Shaping an antibody Fv against a HicB-like antitoxin

A surface that mixes acidic side chains, nonpolar patches and exposed backbone poses a chemical problem: a binder has to cover the greasy parts without burying polar groups unpartnered. The target here, a HicB-like antitoxin domain-containing protein, presented such a surface across its strands, loops and a helix. Nothing was assayed; all structures and effects on binding were predicted by a model.

Target sequence: MRKIKITAELIPAEEGGYVVYCPELDITTEGETIAEAIEMLKDAAKGYIEVVGIENIPHFSEKIVKEELELVVNG

Starting Fv: VH: QVQLVQSGAEVKKPGASVKVSCKASGYPFEFHLIHWVRQAPGQGLEWMGYISPYSGRAKYNEKFKGKATMTSDTSASTAYMELSSLRSDDTAVYYCAREGFRGLTLLYWGQGTTVTVSS VL: DIVMTQSPSTLSASVGDRVTITCKASQSIDNKLAWYQQKPGKAPKLLISDASSLQSGVPSRFSGSGSGTEFTLTISSLQPDDFATYFCQQYRNRPLTFGQGTKLEIK

Co-folded model of the target and the binder:
């Protein structure tokens, strides 16, 4: 288990809902509420990291100073 | 590296339907949006909506609700847009595009699919 | 819907000219504006995001400015490769909307 810090940038829509972007991972998804969008991004981030591998993500690559950060994840 | 390749041109009669495909490569398909944009002959660009392959949900420009249906198949890295009940004013080039920075600029574009609806 | 209005609709200019294209939004979009270039038979190409941020690989003669409701795209010294149609696009709110386009013709 490795702890990382990520950011959720939420873009609301006129007709409701949100586009949510994670700049550290360069992934995008959506949700109907802020809470759903955040949970969707967390879930997508985990899936993305499993598929790609943390070492292959530029933000977390070996060429960048790495610091281990603690994230409390709801089960 | 990022590439979107669309299906070929279509000629349809009024009342028919058409399904345009957009095959993605060079990036993890399900973790980005696919937008659809149309351009009628000699006209400007109209945003039709997008799909999130991760959530499976599409968001439509109200103008195209009931006309367009956006879907995706993650195992094939392909997005689809189906147009129903075609009319002559649906004649246009249809583009798929992937977002760039912050999810709503359109950085990577397919080559476009011409749909011609002839009476 | 946020309406994007471009002017002029058509602009004729000579190689070497400085040209300016204007885009007005019907309500504030902060700096959430992109500019695209489109040549006949081709997909649009993103030039500028966030009103002024030049996309990688885009020549430095292109620049963008503005915020709120008024935005400009400037080509400081027009080249033959620059004749095309240019579109602005807001991405502050859905639906995403484009201006009607400005056709830049070289005299």
């Amino acid at each position: 288990m490795r702890k990382i810090k990520i950011t959720a940038e939420l873009i609301p829509a006129e007709e409701g809902g949100y586009v949510v972007y994670c700049p550290e991972l360069d992934i995008t998804t959506e949700g109907e509420t802020i809470a759903e969008a955040i949970e969707m991004l967390k879930d997508a981030a985990k899936g993305y990291i499993e598929v790609v591998g943390i070492e292959n993500i530029p933000h977390f690559s070996e060429k960048i100073v790495k610091e281990e950060l603690e994230l409390v994840v709801n089960g | 590296q990022v590439q979107l390749v669309q299906s070929g041109a279509e000629v349809k009669k009024p009342g028919a339907s058409v399904k345009v495909s957009c095959k993605a490569s060079g990036y993890p398909f399900e973790f980005h949006l696919i937008h659809w944009v149309r351009q009628a002959p000699g006209q400007g660009l109209e945003w039709m909506g997008y799909i999130s392959p991760y959530s499976g949900r599409a968001k439509y420009n109200e103008k195209f609700k009931g006309k367009a249906t956006m879907t995706s198949d993650t195992s094939a890295s392909t997005a689809y847009m189906e147009l129903s009940s075609l009319r002559s004013d649906d004649t246009a080039v249809y583009y798929c595009a992937r977002e760039g920075f912050r999810g709503l600029t359109l950085l990577y574009w397919g080559q476009g699919t011409t749909v011609t609806v002839s009476s | 819907d946020i309406v994007m209005t471009q002017s002029p609709s058509t602009l004729s200019a000579s190689v070497g000219d400085r040209v300016t294209i204007t885009c007005k939004a019907s309500q504030s979009i902060d700096n959430k504006l992109a500019w695209y270039q489109q040549k006949p038979g081709k997909a649009p190409k993103l030039l500028i995001s966030d009103a002024s941020s030049l996309q990688s690989g885009v020549p430095s003669r292109f620049s963008g400015s503005g915020s709120g409701t008024e935005f400009t795209l400037t080509i400081s010294s027009l080249q033959p490769d620059d004749f095309a149609t240019y579109f602005c696009q807001q991405y502050r709110n859905r639906p995403l909307t484009f201006g009607q386009g400005t056709k830049l013709e070289i005299k």

Binder residues are marked HC (heavy chain) or LC (light chain), and unmarked residues belong to the target. Numbering is sequential along each chain and follows no antibody scheme.

1. The first mutant carried HC H32G/Y54K. The histidine had lain against D26 and hydrogen-bonded to its backbone, while the tyrosine had covered helix residues M40, D43 and A44 and bonded to D43. Modeling suggested that the binder lost much of its affinity. No reliable complex emerged, so the damage could not be traced to either edit.

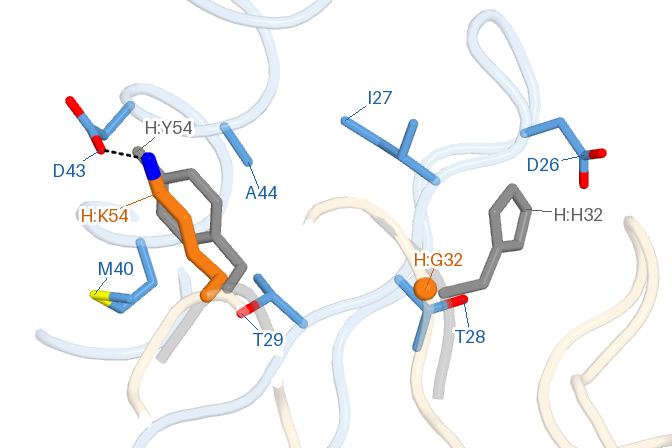
HC H32G/Y54K near D26, M40, D43 and A44, with old side chains gray, new ones orange and target residues blue. Throughout, dashed lines are the polar contacts of just the one model drawn; the description keeps to bonds found in a majority of the models.

2. HC L33G removed a CDR-H1 side chain that had rested on strand residues V19 and T28. Predicted binding went down relative to the start. Glycine only grazed T28, and LC R94 lost its bond to the G16 backbone, although HC R102 reached Y21. The leucine probably filled space that glycine left empty.

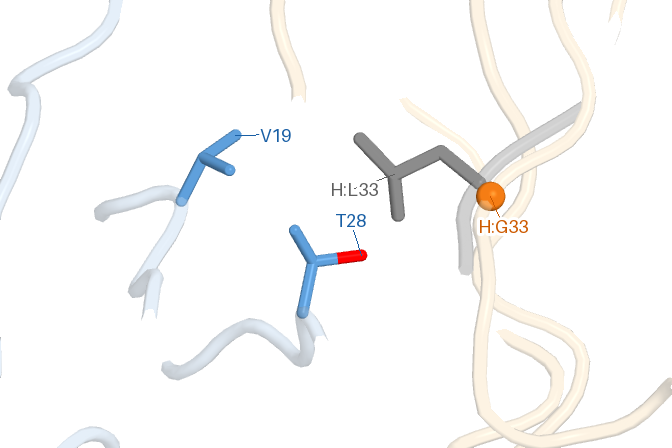
HC L33G beside V19 and T28.

3. HC L33G/R57F paired that truncation with replacement of a CDR-H2 arginine that had formed salt bridges to E30, E32 and E36. There was reason to expect far weaker binding than at the start. The binder could not be placed with confidence. Since HC L33G alone had cost less, phenylalanine probably added harm by offering the carboxylates no polar partner.

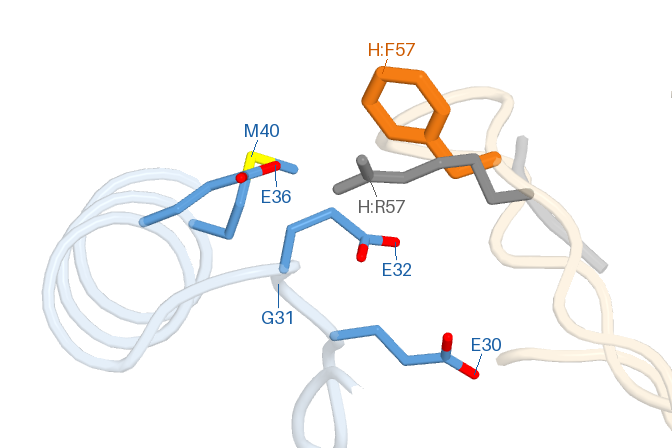
HC R57F near E30, E32 and E36.

4. In HC F31V/K59N, the original phenylalanine had contacted I27, A44, G47 and Y48 and paired its backbone with T28; the lysine had formed a salt bridge to E32. This mutant would presumably bind far more weakly than the start. Its modeled placement was uncertain. Valine may have been too short to span strand and helix, but neither edit was tested alone.

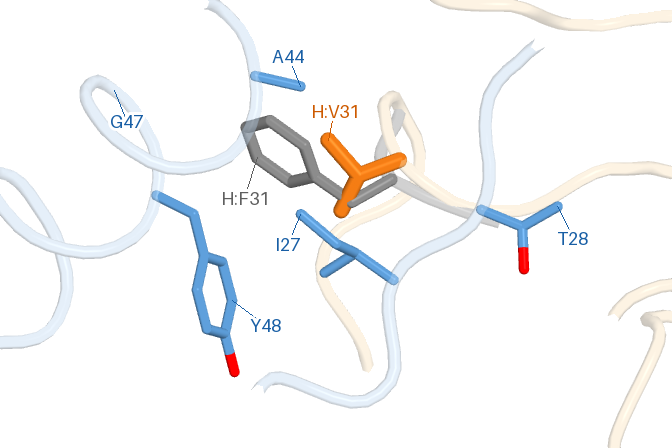
HC F31V among I27, T28, A44, G47 and Y48.

5. HC S52K/LC R94D replaced a serine hydrogen-bonded to T29 and a CDR-L3 arginine that had touched A13 and bonded to the G16 backbone. Affinity was estimated to be far lower than that of the start. No dependable structure was available to explain this, though crowding by lysine and repulsion of aspartate by E14 and E15 were both plausible.

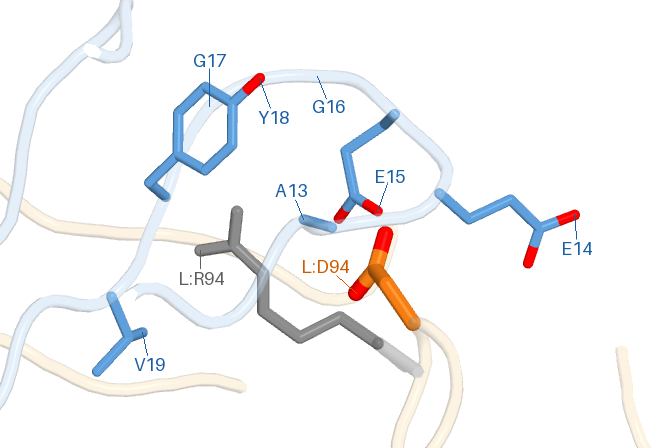
LC R94D, laid onto the earlier design's pose, near A13, E14, E15 and G16.

6. HC Y54S/R102V exchanged the tyrosine on M40, D43 and A44 and a CDR-H3 arginine paired with E9. This binder was predicted to bind more weakly than the start. Serine merely brushed T29, valine found no lasting partner, and HC S52 traded its T29 bond for contact with E30. Lost helix coverage, the lost salt bridge or both could have been responsible.

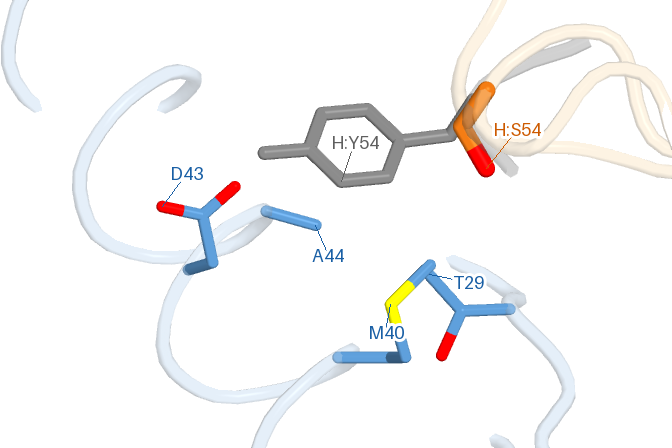
HC Y54S with T29, M40, D43 and A44.

7. HC Y54F/R57H removed the hydroxyl of the tyrosine bonded to D43 and replaced the arginine bridging E30, E32 and E36. Modeling suggested that the binder roughly retained its affinity, and the start remained the best design so far. Phenylalanine still covered M40, D43 and A44, and histidine hydrogen-bonded to E30. A ring on the helix and a polar partner for E30 apparently sufficed, unless the edits offset each other.

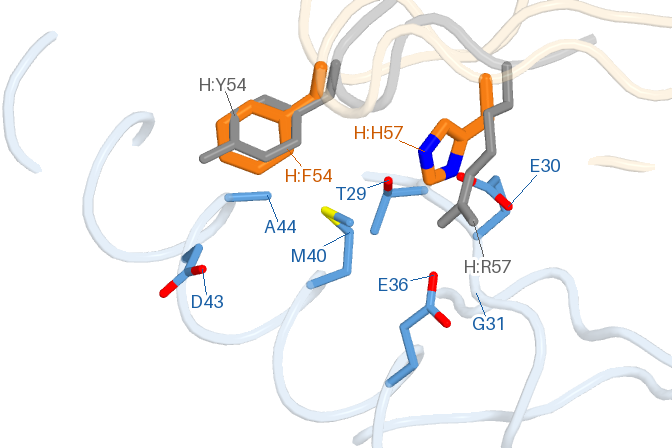
HC Y54F/R57H near E30, E36, M40, D43 and A44.

8. HC F31L/S52Y altered the phenylalanine between I27 and the helix, along with the serine bonded to T29. Computed binding went down from the start. Leucine kept I27, Y48 and the T28 backbone bond but missed A44 and G47. The new tyrosine bonded to the T28 backbone and lay against T28, T29, E30 and M40, while HC Y54 lost its packing against D43. The added contacts seemingly could not make up for a looser fit on the helix.

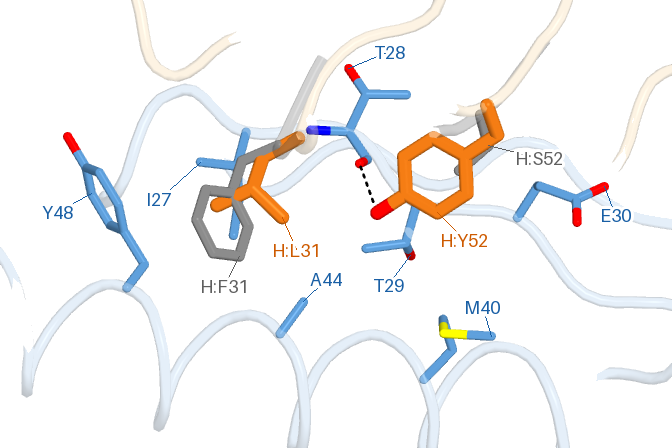
HC F31L/S52Y among I27, T28, T29, E30, M40, A44 and Y48.

9. HC R57Y changed only the arginine facing E30, E32 and E36. There was reason to expect that this made binding weaker than at the start. Tyrosine scarcely reached E30, and the salt bridges were gone. Together with the histidine in mutant 7, this suggested that the position needed a well-placed polar contact to E30, which tyrosine did not supply.

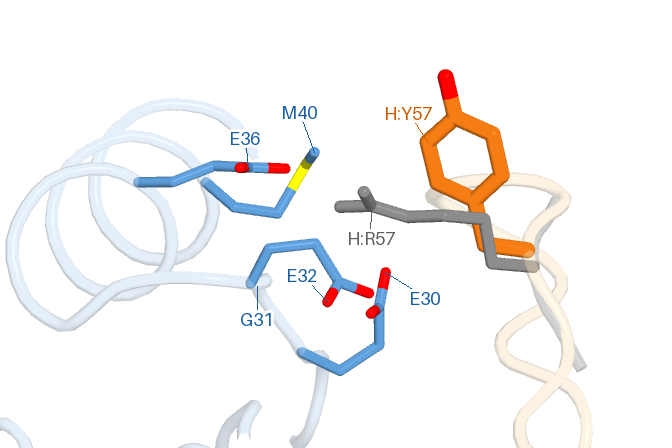
HC R57Y beside E30, E32 and E36.

10. HC P28L/LC R94A replaced a CDR-H1 proline resting on Y48 and the arginine that had met A13 and G16. The mutant would presumably show much weaker binding than the start. The model settled on no trustworthy arrangement, which left both the cause and each edit's share unresolved.

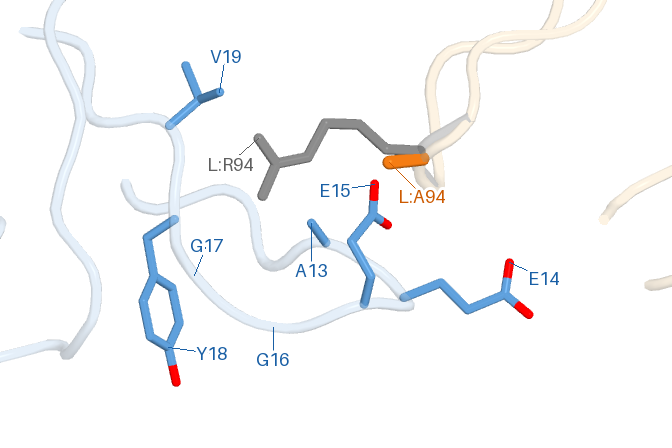
LC R94A, laid onto the earlier design's pose, near A13, G16 and V19.

11. HC F101R/LC N93I changed residues in CDR-H3 and CDR-L3 that had made no persistent contact with the target. Affinity was estimated to be higher than that of the start, and both edits were carried forward. Arginine formed a salt bridge with D26 and bonded to the P23 backbone, while isoleucine lay along P12, A13 and E14. LC R94 also gained a backbone bond to P12, though HC S52 lost its bond to T29. Engaging two idle positions probably helped, in unknown proportions.

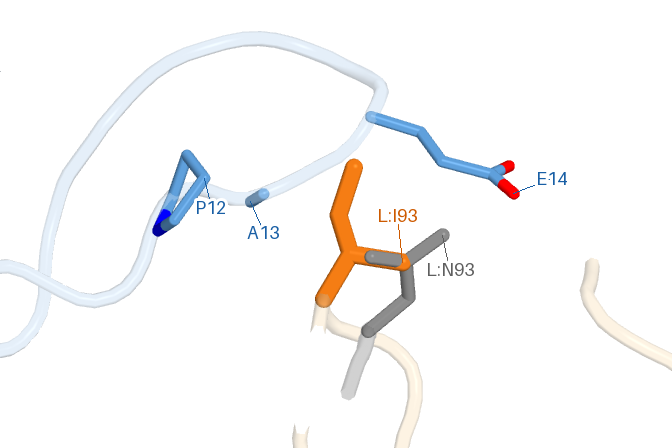
LC N93I alongside P12, A13 and E14.

12. HC E99H/R101W replaced a CDR-H3 glutamate hydrogen-bonded to T28 and the new arginine at P23 and D26. Predicted binding was weaker than for mutant 11, the best design so far. Histidine preserved the T28 contacts, but tryptophan only skimmed Y21 and D26. Loss of the arginine's polar interactions was the likelier cause, although the histidine could not be excluded.

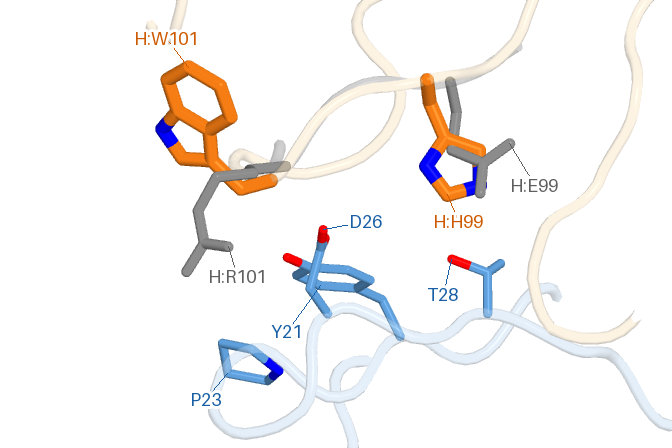
HC E99H/R101W with Y21, P23, D26 and T28.

13. HC F31I/S52H exchanged the phenylalanine spanning I27 and the helix, and a serine now only loosely touching T29 and E30. Modeling suggested a large loss of affinity relative to mutant 11. No credible binding geometry was found. As in mutants 4 and 8, an aliphatic residue may have stood in poorly for the ring, but each case involved a second edit.

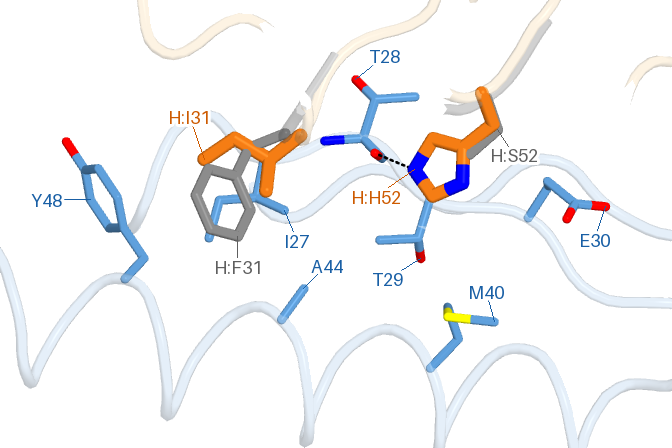
HC F31I/S52H near I27, T29, E30, A44 and Y48.

14. HC R57Y/L104I changed the arginine at the glutamate cluster and a CDR-H3 leucine covering I11 and V19. Predicted binding went down relative to mutant 11. Tyrosine touched E30 without any salt bridge, isoleucine kept only I11, and CDR-L3 lost contacts with P12 and E14. HC R57Y had been unfavorable alone, so the isoleucine's own effect remained unclear.

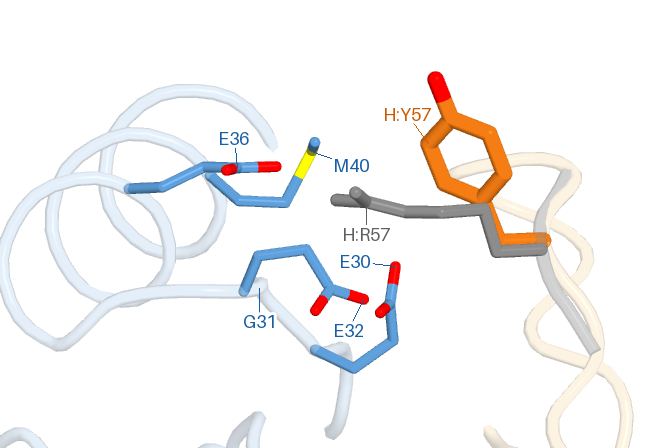
HC R57Y with E30, E32, E36 and M40.

15. HC P28L/LC R94N replaced the proline on Y48 and the arginine that had touched A13, bonded to G16 and paired its backbone with P12 and E14. There was reason to expect stronger binding than for mutant 11, and both edits were kept. Leucine reached V51 as well as Y48. Asparagine preserved the A13 contact and backbone pairing, while HC K59 took over bonding to G16. Broader helix contact may have helped, but the same leucine had appeared in mutant 10, so context seemed to matter.

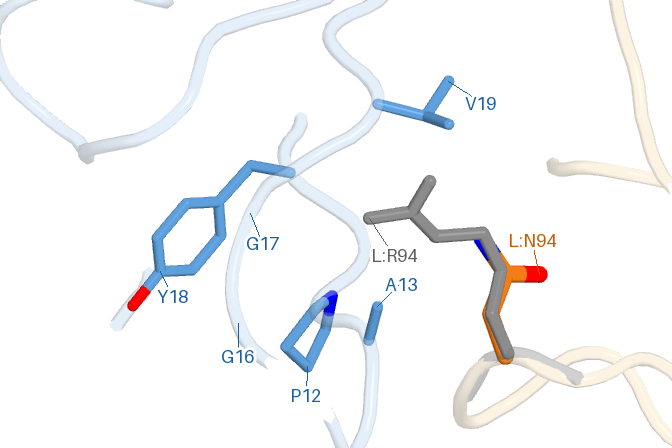
LC R94N near P12, A13, G16 and V19.

16. HC Y50P replaced a CDR-H2 tyrosine lying against V19 and E30. This mutant would presumably bind far more weakly than mutant 15, the best design so far. Its position on the target could not be established. Proline lacks both the broad ring and a backbone NH, so it may have disturbed the binder's own strand as well as the interface.

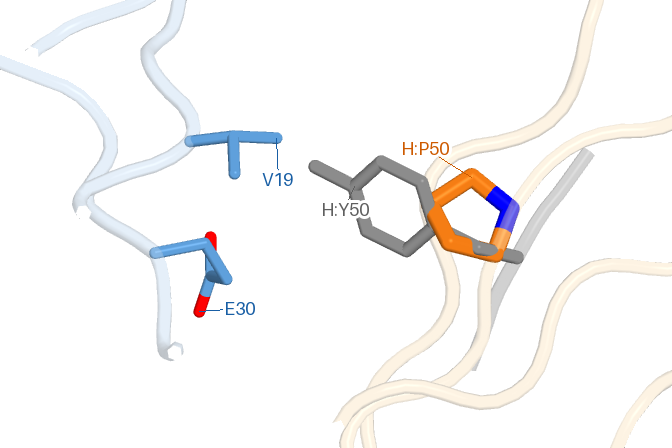
HC Y50P, laid onto the earlier design's pose, beside V19 and E30.

17. LC N94I changed the asparagine that had touched A13 and paired its backbone with P12 and E14. Affinity was estimated to be higher than that of mutant 15, and the edit was kept. Isoleucine retained those contacts and added I11 and V19. Elsewhere, HC K59 met A13 and framework residue HC K65 formed a salt bridge with E15. This single edit probably helped by covering a nonpolar patch without disturbing the backbone bonds.

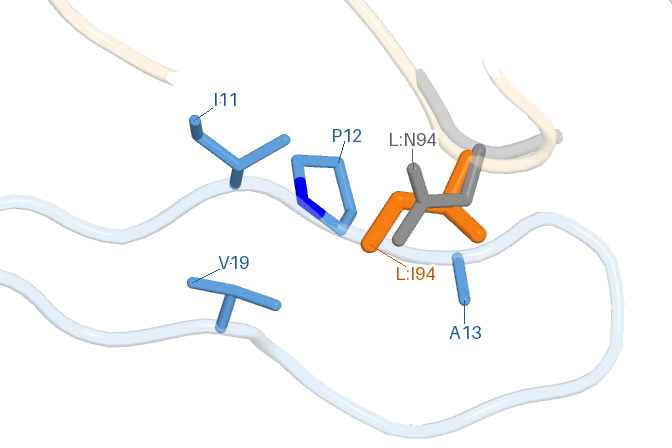
LC N94I among I11, P12, A13 and V19.

Mutant 17 was the best design overall, with predicted binding far stronger than that of the start. It carried HC P28L/F101R and LC N93I/R94I.

Final Fv: VH: QVQLVQSGAEVKKPGASVKVSCKASGYLFEFHLIHWVRQAPGQGLEWMGYISPYSGRAKYNEKFKGKATMTSDTSASTAYMELSSLRSDDTAVYYCAREGRRGLTLLYWGQGTTVTVSS VL: DIVMTQSPSTLSASVGDRVTITCKASQSIDNKLAWYQQKPGKAPKLLISDASSLQSGVPSRFSGSGSGTEFTLTISSLQPDDFATYFCQQYRIIPLTFGQGTKLEIK

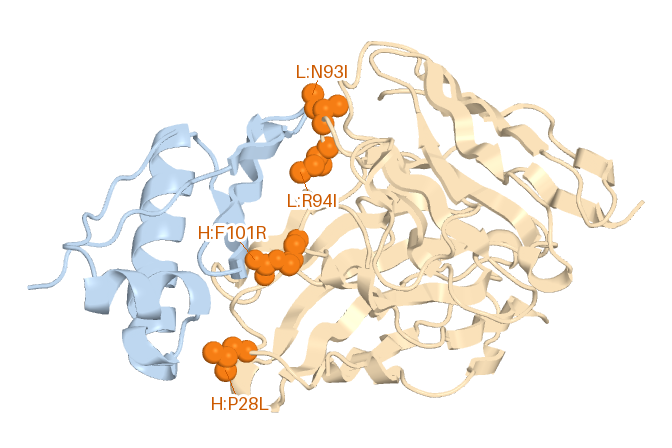
The whole final complex, with the target pale blue, the binder pale orange and side chains that differ from the start as orange spheres.

The predictions favored nonpolar cover on two parts of this target. At the helix, that meant aromatic rings at HC 31 and HC 54, with HC L28 beside Y48, although these positions were edited only in pairs. On the strands around I11, A13 and V19, it meant HC L33, HC Y50, HC L104, LC I93 and LC I94, with single edits supporting HC 33, HC 50 and LC 94.

Around those patches, the predictions favored partners for the acids and exposed backbone: arginine at HC 101 and histidine at HC 32 for D26, arginine or possibly histidine at HC 57 for E30, and backbone pairing from HC 31 to T28 and from LC 94 to P12 and E14. They disfavored glycine at HC 33, proline at HC 50, and tyrosine or phenylalanine at HC 57. Less directly, they argued against losing the rings at HC 31 and HC 54, enlarging HC 52, placing tryptophan at HC 101, or putting aspartate or alanine at LC 94.